The target is a bacterial ribosome hibernation promoting factor, with this sequence: MKFQVIGKNIKLTDAIKGHLDNKINKIFPNADESTGVRISLCVKKNRHIADVTIKTNGVTLHACDETEDLYTSMDGVLKKIEKHLKKHKARAQDLKIKSGFEIKKMSAD

The starting antibody Fv, with its heavy chain (HC) and light chain (LC) each numbered sequentially: VH: QVQLVQSGAEVKKPGSSVKVSCKASGYTFTDHAMHWVRQAPGQGLEWIGWIDTEMDYSEYNEKFKGKATITADESTNTAYMELSSLRSEDTAVYYCARDNDGSGLDYWGQGTLVTVSS VL: DIQMTQSPSTLSASVGDRVTITCRSSQSLRSRFGNNRLEWYQQKPGKAPKLLIYKASNLQSGVPARFSGSGSGTEFTLTISSLQPDDFATYYCFQFLSLTGTFGQGTKVEVK

The two are predicted to dock like this:
């Protein structure tokens, strides 16, 4: 797994990195080098924004979450990614049965 | 000179609560997470939980969820650990320890003995 | 939760001996940021623990060079190359890879 975390107006502490590492490992326990994860964390006043892009098996998934608490935003965005993965897996199987073509889905929120 | 100074020993009855303080000096309080660790007499070290002092976020050992509350007051550079519903098996020395941003718990408080007896 | 198991629980040794303590984790302690999140602590009776090793193999400032750490993933070793009188103590491994930390049960190093 290729894994990158970027911060804007925030210090990326060991605690923040460890939290993300733990949550990502639970979502992708057996990910290989074909999976890429990019996380962007941004703080503007009391707005804590977590943005995640995941590239896996030829698919790109995107989610964003914003709250007044950084850890809540990180947990929220990763929960959205789990939901999108479940939807993507089900849809990809349906399309393989009918036509054998691949559909990429981009999600906000 | 980094220093962590804990509140004094406490004697408590079963069912009561205790709040132990840990006053930090010699460094920027919000740059370092704070951990709480206990040691019952003759026993090993047991991790209770930690707090991100910048973000005011805490996590706990599953055993201590609902029993321990870890907080921090950045205006006084003080971390707190409160235990509720005390039982005799909560008798232990309680330590605070500074996290050096992932490079270990490099400074420890002197320990606070909490004795729970009827 | 990540479980940590130390061996042996007690070790009898003489000054000058090479001492080896093993710590095993129920999960890999390797972070995505390239570090093994394993630390070693020394504790003497009535004293707070003292950090010896962080990130599996980095010697903390002020710790004698006879102490070393090695290992990765799920198996880690603390080695004292030539035991000194000051080294009779209890040793703990500690992980903080995930949301929560875990100490090993400890290894007491005693005079033979």
């Amino acid at each position: 797994m290729k894994f990158q975390v970027i911060g804007k107006n925030i210090k990326l502490t060991d605690a923040i990195k460890g939290h993300l590492d733990n949550k990502i490992n639970k979502i992708f326990p057996n990910a290989d080098e074909s999976t890429g994860v990019r996380i962007s964390l941004c703080v503007k006043k009391n707005r804590h924004i977590a943005d995640v892009t995941i590239k896996t098996n030829g698919v790109t998934l995107h989610a964003c979450d914003e709250t007044e608490d950084l850890y809540t935003s990180m947990d929220g965005v990763l929960k959205k990614i789990e939901k999108h993965l479940k939807k993507h897996k089900a849809r990809a199987q349906d399309l393989k049965i009918k036509s054998g073509f691949e559909i990429k889905k981009m999600s906000a929120d | 000179q980094v220093q962590l100074v804990q509140s004094g020993a406490e004697v408590k009855k079963p069912g009561s609560s205790v709040k132990v303080s840990c006053k930090a000096s010699g460094y920027t309080f919000t740059d370092h997470a704070m951990h709480w660790v206990r040691q019952a007499p003759g026993q090993g070290l047991e991790w209770i939980g930690w707090i991100d002092t910048e973000m005011d976020y805490s996590e706990y050992n599953e055993k201590f969820k609902g029993k321990a509350t870890i907080t921090a007051d950045e205006s006084t550079n003080t971390a707190y650990m409160e235990l509720s519903s005390l039982r005799s098996e909560d008798t232990a020395v309680y330590y605070c320890a500074r996290d050096n941003d992932g490079s270990g718990l490099d400074y420890w408080g002197q320990g606070t003995l909490v004795t729970v007896s009827s | 939760d990540i479980q940590m198991t130390q061996s042996p629980s007690t070790l009898s040794a003489s000054v000058g001996d090479r001492v080896t303590i093993t710590c095993r984790s129920s999960q890999s302690l390797r972070s995505r940021f390239g570090n093994n999140r394993l630390e070693w602590y020394q504790q003497k009776p009535g004293k707070a623990p003292k950090l010896l090793i962080y990130k599996a193999s980095n010697l903390q400032s002020g710790v004698p060079a006879r102490f070393s750490g090695s290992g990765s993933g799920t198996e880690f070793t603390l080695t004292i190359s030539s035991l000194q009188p000051d080294d009779f103590a209890t040793y703990y491994c500690f992980q903080f890879l995930s949301l929560t930390g875990t100490f090993g049960q400890g290894t007491k190093v005693e005079v033979k």

Every structure and binding change here is a computer prediction, and none has been measured.

Does replacing M with R at HC position 55 increase binding, decrease it or leave it unchanged? Predicted binding increases greatly. In this CDR-H2 position, methionine lies against target I10, L70 and Y71. Arginine gives up I10, keeps the other two and adds a hydrogen bond to target H48. A long side chain with a polar tip may suit this site, even though LC R32 loses its salt bridge to target D21. This variant becomes the parent, the design on which further replacements are made.

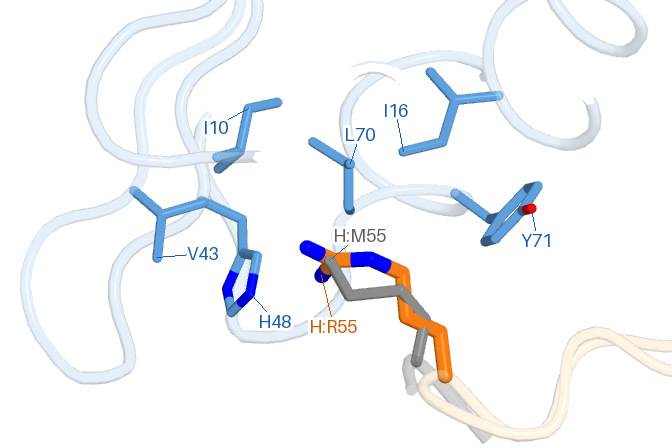
M to R at HC position 55 near target I10, H48, L70 and Y71, with the old side chain gray, the new one orange and target residues blue. Only one of the repeated predictions is pictured each time, with dashes for its possible hydrogen bonds; a bond that most other predictions lack is treated as absent in the text.

Would D to N at HC position 52, with L to M at LC position 97, make the binder better? Probably not; the prediction is far worse. HC D52 rests against target Y71 and hydrogen-bonds to it, while LC L97 only grazes target D21. The variant has no reliable modelled placement, so neither replacement can be singled out, and both are dropped.

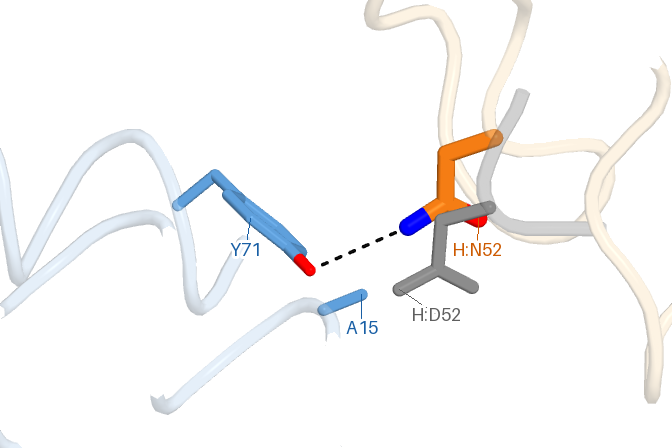
D to N at HC position 52, with target A15 and Y71.

With D to S at HC position 52 and Y to T at HC position 57, is binding tightened or loosened? Loosened a great deal, by the look of the model. Both original residues touch target Y71, and HC Y57 also meets target H19. Shorter side chains might fail to reach them, but the variant's position on the target is too uncertain to tell.

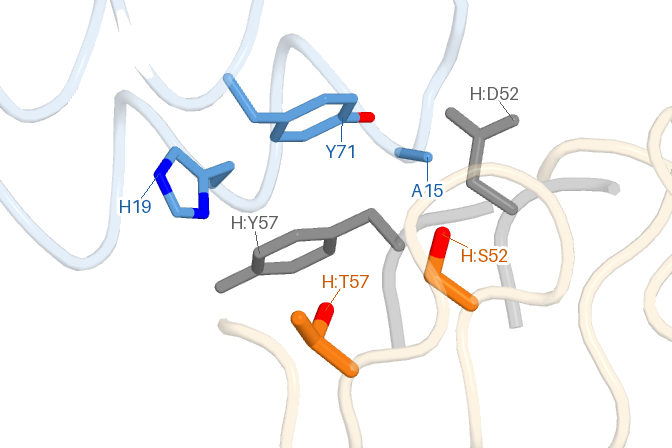
D to S at HC position 52 and Y to T at HC position 57, with target A15, H19 and Y71.

Does a variant with S to A at LC position 31 and S to I at LC position 98 bind more tightly or more loosely than the parent? Far more loosely, as predicted. LC S31 brushes target D21, and LC S98 sits against target N22. Both replacements remove a hydroxyl beside a polar helix surface, and isoleucine adds bulk. Either could matter, but no dependable complex emerges.

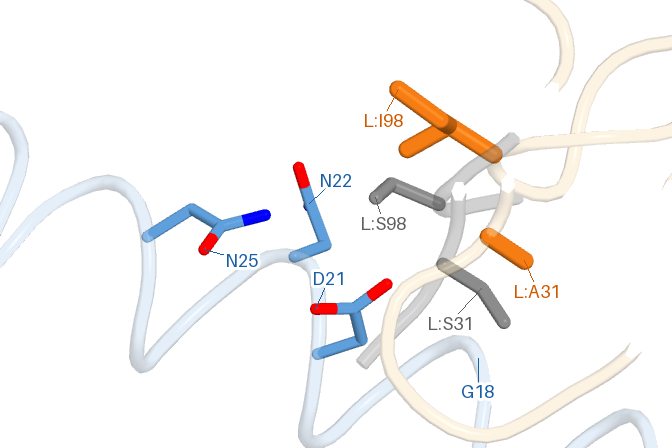
S to A at LC position 31 and S to I at LC position 98, with target G18, D21, N22 and N25.

Is binding better after Y to N at HC position 57, D to S at HC position 101 and L to R at LC position 97? No, it is computed to be much worse. The variant removes the ring against target H19 and Y71, alters the CDR-H3 residue that hydrogen-bonds to the backbone of target D14, and introduces a charge near target D21. With no credible binding geometry, these effects cannot be separated.

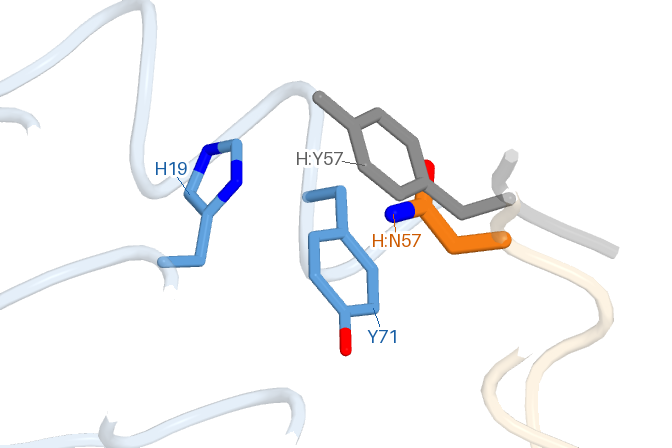
Y to N at HC position 57, with target H19 and Y71.

Does binding rise after F to Y at LC position 33? No, the predicted binding falls sharply. This CDR-L1 phenylalanine nestles against target F3 and V5 on a strand and K17 on a helix. Tyrosine adds only a hydroxyl, yet the model can no longer place the antibody with confidence. The likely lesson is that this largely greasy site has little room for an extra polar group.

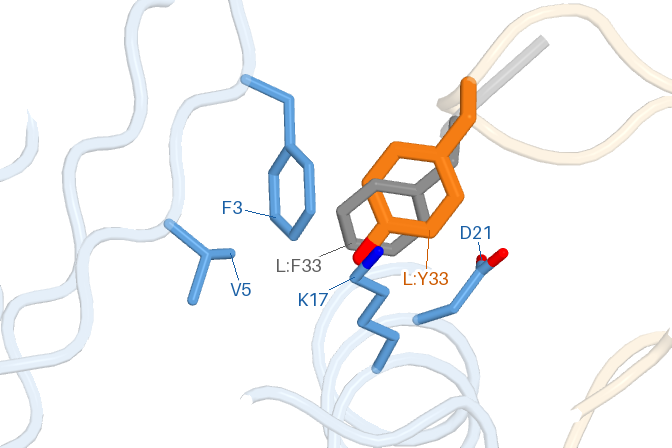
F to Y at LC position 33, laid onto the parent's pose, with target F3, V5, K17 and D21.

How would you classify the effect on binding of Y to L at HC position 57, D to N at HC position 101 and R to S at LC position 32? It is a large predicted decrease. Besides the HC contacts with target H19, Y71 and D14, this variant disturbs LC R32, which lies along target M1, F3 and D21 and hydrogen-bonds to N25. Serine is probably too small to cover that surface, though the unresolved complex leaves the cause open.

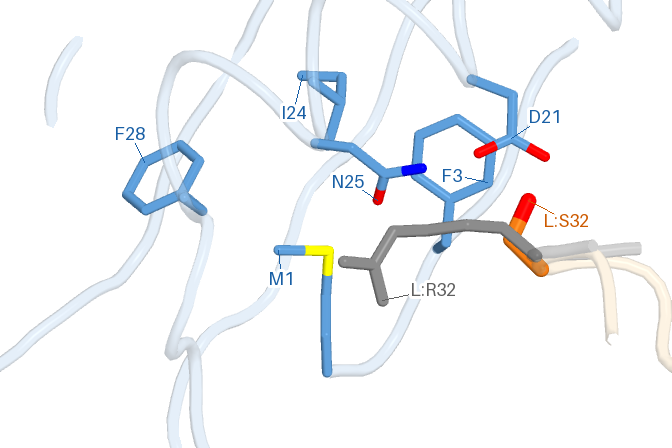
R to S at LC position 32, laid onto the parent's pose, with target M1, F3, D21 and N25.

Would R to K at HC position 55, D to N at HC position 101 and R to W at LC position 37 improve the binder? Probably not; it looks far worse in the model, which finds no convincing arrangement. Lysine keeps the positive charge but may not reproduce the hydrogen bond to target H48. The other replacements both affect the hold on target D14, and tryptophan cannot form the salt bridge that LC R37 makes there.

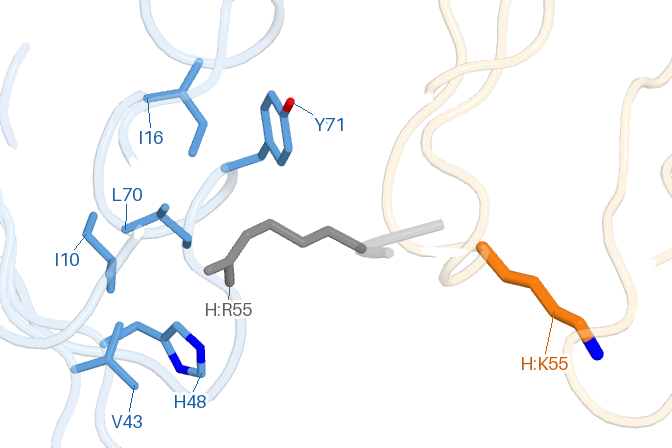
R to K at HC position 55, laid onto the parent's pose, with target H48, L70 and Y71.

Do G to Q at HC position 102 and L to N at LC position 99 tighten or loosen binding? They are predicted to loosen it greatly. HC G102 skims target D14, whereas glutamine finds no lasting contact. LC L99, in CDR-L3, covers target A15, G18 and H19. Asparagine keeps the first two and hydrogen-bonds to the A15 backbone, but loses H19, and the antibody shifts on the target. The new bond apparently cannot offset the other changes.

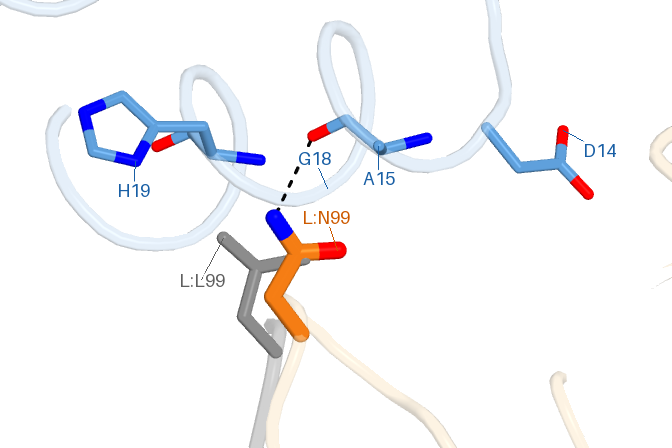
L to N at LC position 99, with target A15, G18 and H19.

With D to Q at HC position 52, R to N at HC position 55 and R to F at LC position 32, is the target held more tightly or more loosely? Much more loosely, according to the model. The replacements alter three side chains that hydrogen-bond to the target, at Y71, H48 and N25 respectively. No trustworthy structure results, so phenylalanine's own fit beside target M1 and F3 remains unknown.

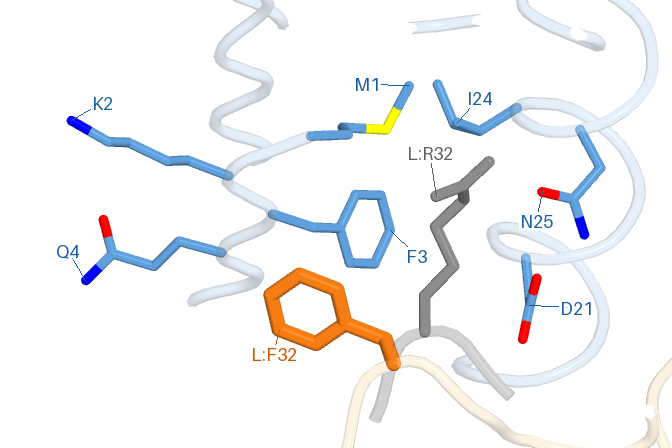
R to F at LC position 32, laid onto the parent's pose, with target M1, F3, D21 and N25.

Is binding better after S to N at LC position 31 and R to L at LC position 32, or not? Better, yes, in the prediction. LC N31 grazes target D21 just as serine does. LC L32 keeps the contacts with target M1, F3 and D21 and the backbone hydrogen bond to D21, and trades the hydrogen bond to N25 for packing against I24 and N25. Nearby, LC S98 gains target G18, while LC L99 moves from A15 and G18 toward N22. Leucine plausibly suits the nonpolar patch, though it is never tested alone. Both replacements enter the parent.

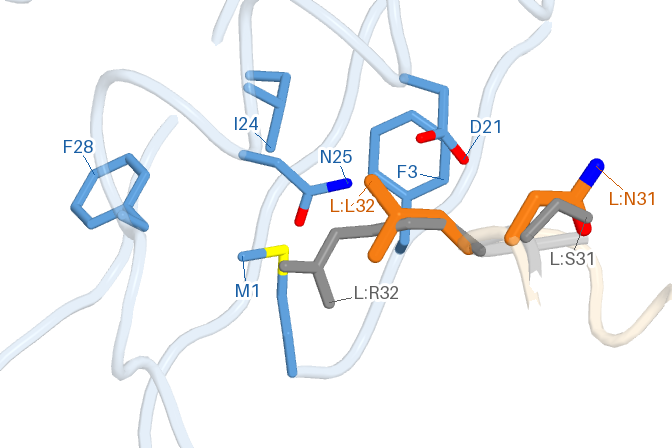
S to N at LC position 31 and R to L at LC position 32, with target M1, F3, D21, I24 and N25.

Does binding rise with W to A at HC position 50, G to Y at HC position 102 and F to K at LC position 33? No, it is predicted to fall steeply, and the complex is left undefined. The variant strips the ring from against target A15, adds bulk near target D14 and puts a charge beside target F3, V5 and K17. The last would fit the earlier hint that LC position 33 prefers a nonpolar side chain, but any of the three could be responsible.

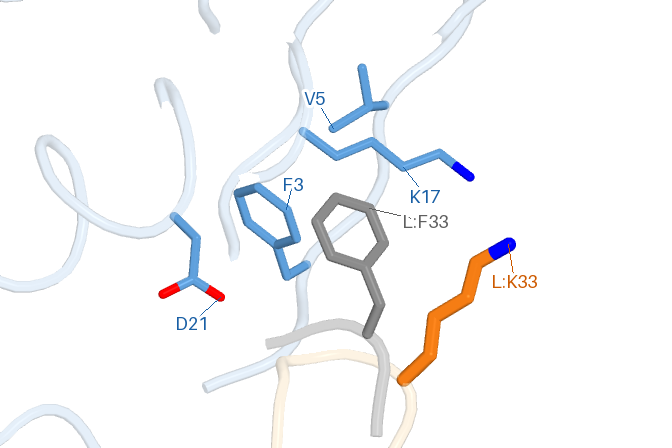
F to K at LC position 33, laid onto the parent's pose, with target F3, V5, K17 and D21.

Is binding increased, decreased or unchanged by D to P at HC position 52? Essentially unchanged, by prediction. Proline leaves target Y71 and only brushes A15, but HC E54 takes over the hydrogen bond to Y71. Meanwhile HC R55 loses target H48 and L70, and HC Y57 loses H19. The loop seems to compensate, which shows that the aspartate is not indispensable in the model. The parent stays as it is.

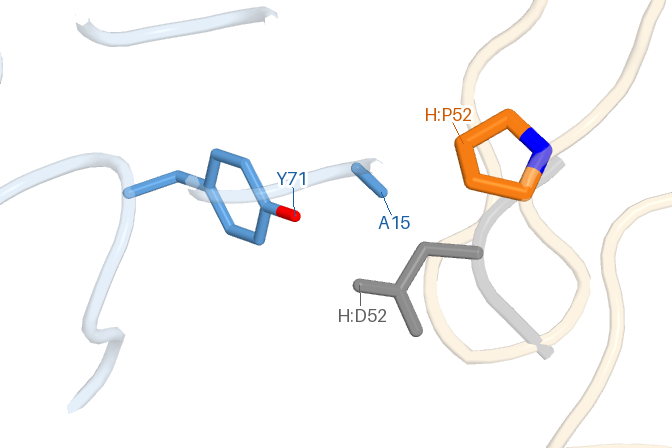
D to P at HC position 52, with target A15 and Y71.

Would A to G at HC position 33, D to P at HC position 52 and N to E at LC position 35 make a better binder? Probably, yes; predicted binding improves. HC position 33 has no stable target contact before or after. Proline again gives up target Y71, with the same losses at HC R55 and Y57, while HC E54 now hydrogen-bonds to target T13 and lies against T13 and A15. LC position 35, previously without a lasting contact, forms a salt bridge with target K17, despite sitting near the like charge of D14. Since proline alone is neutral, the gain presumably needs one or both of its companions. All three are carried forward.

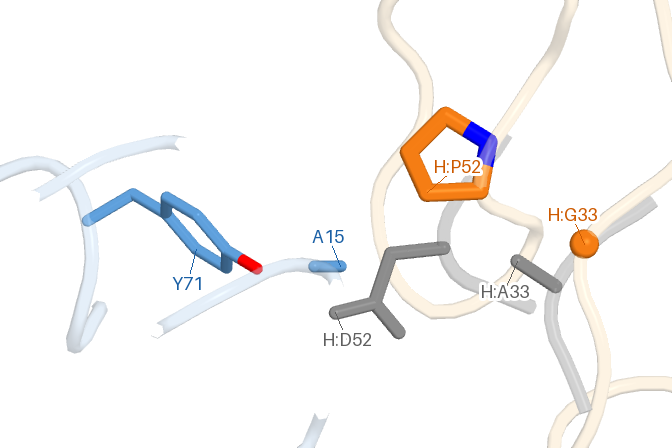
A to G at HC position 33 and D to P at HC position 52, with target A15 and Y71.

Is binding tightened or loosened by G to S at HC position 102 and L to Q at LC position 97? Greatly loosened, the model suggests. HC S102 goes beyond glycine's light touch, hydrogen-bonding to target K17 and, through backbone, to D14. LC Q97 grazes target D21 as leucine does. HC W50, P52 and D99 gain packing and two like-charge pairings disappear, while LC S98 loses target G18. These mostly favorable contacts do not explain the result, and the variant is dropped.

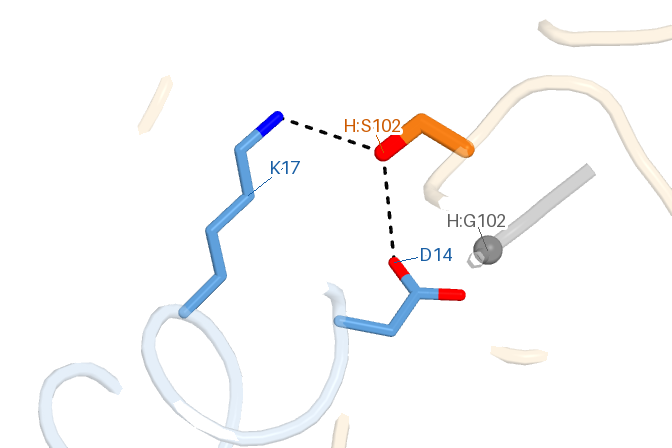
G to S at HC position 102, with target D14 and K17.

The best design overall has G33, P52 and R55 in the HC and N31, L32 and E35 in the LC, and is predicted to bind far better than the start: VH: QVQLVQSGAEVKKPGSSVKVSCKASGYTFTDHGMHWVRQAPGQGLEWIGWIPTERDYSEYNEKFKGKATITADESTNTAYMELSSLRSEDTAVYYCARDNDGSGLDYWGQGTLVTVSS VL: DIQMTQSPSTLSASVGDRVTITCRSSQSLRNLFGENRLEWYQQKPGKAPKLLIYKASNLQSGVPARFSGSGSGTEFTLTISSLQPDDFATYYCFQFLSLTGTFGQGTKVEVK

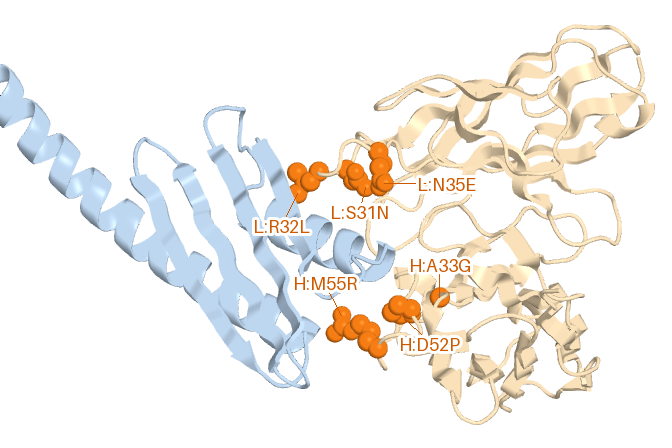
The whole final complex, with the target pale blue, the binder pale orange and side chains that differ from the start as orange spheres.

What does this target want from a binder? The predictions favor nonpolar side chains where its strand meets its helix: leucine at LC position 32 against target M1, F3 and I24, and phenylalanine at LC position 33 against F3, V5 and K17. Along the helix, the best design pairs charges, LC R37 with target D14 and LC E35 with K17, while HC D101 hydrogen-bonds to the D14 backbone. HC W50 covers target A15, and LC S98 and L99 lie over G18, D21 and N22.

Around target Y71, long side chains with polar tips are favored. HC R55, the one replacement that improves predicted binding when tested alone, ends up against Y71 and hydrogen-bonded to H19, while HC E54 bonds to T13 and Y71.

The clearest thing to avoid is tyrosine at LC position 33. Replacing HC Y57, D101, G102 or LC L97 also accompanies large predicted losses, but only in combinations, so those warnings are less certain. An added hydrogen bond is no guarantee of better predicted binding.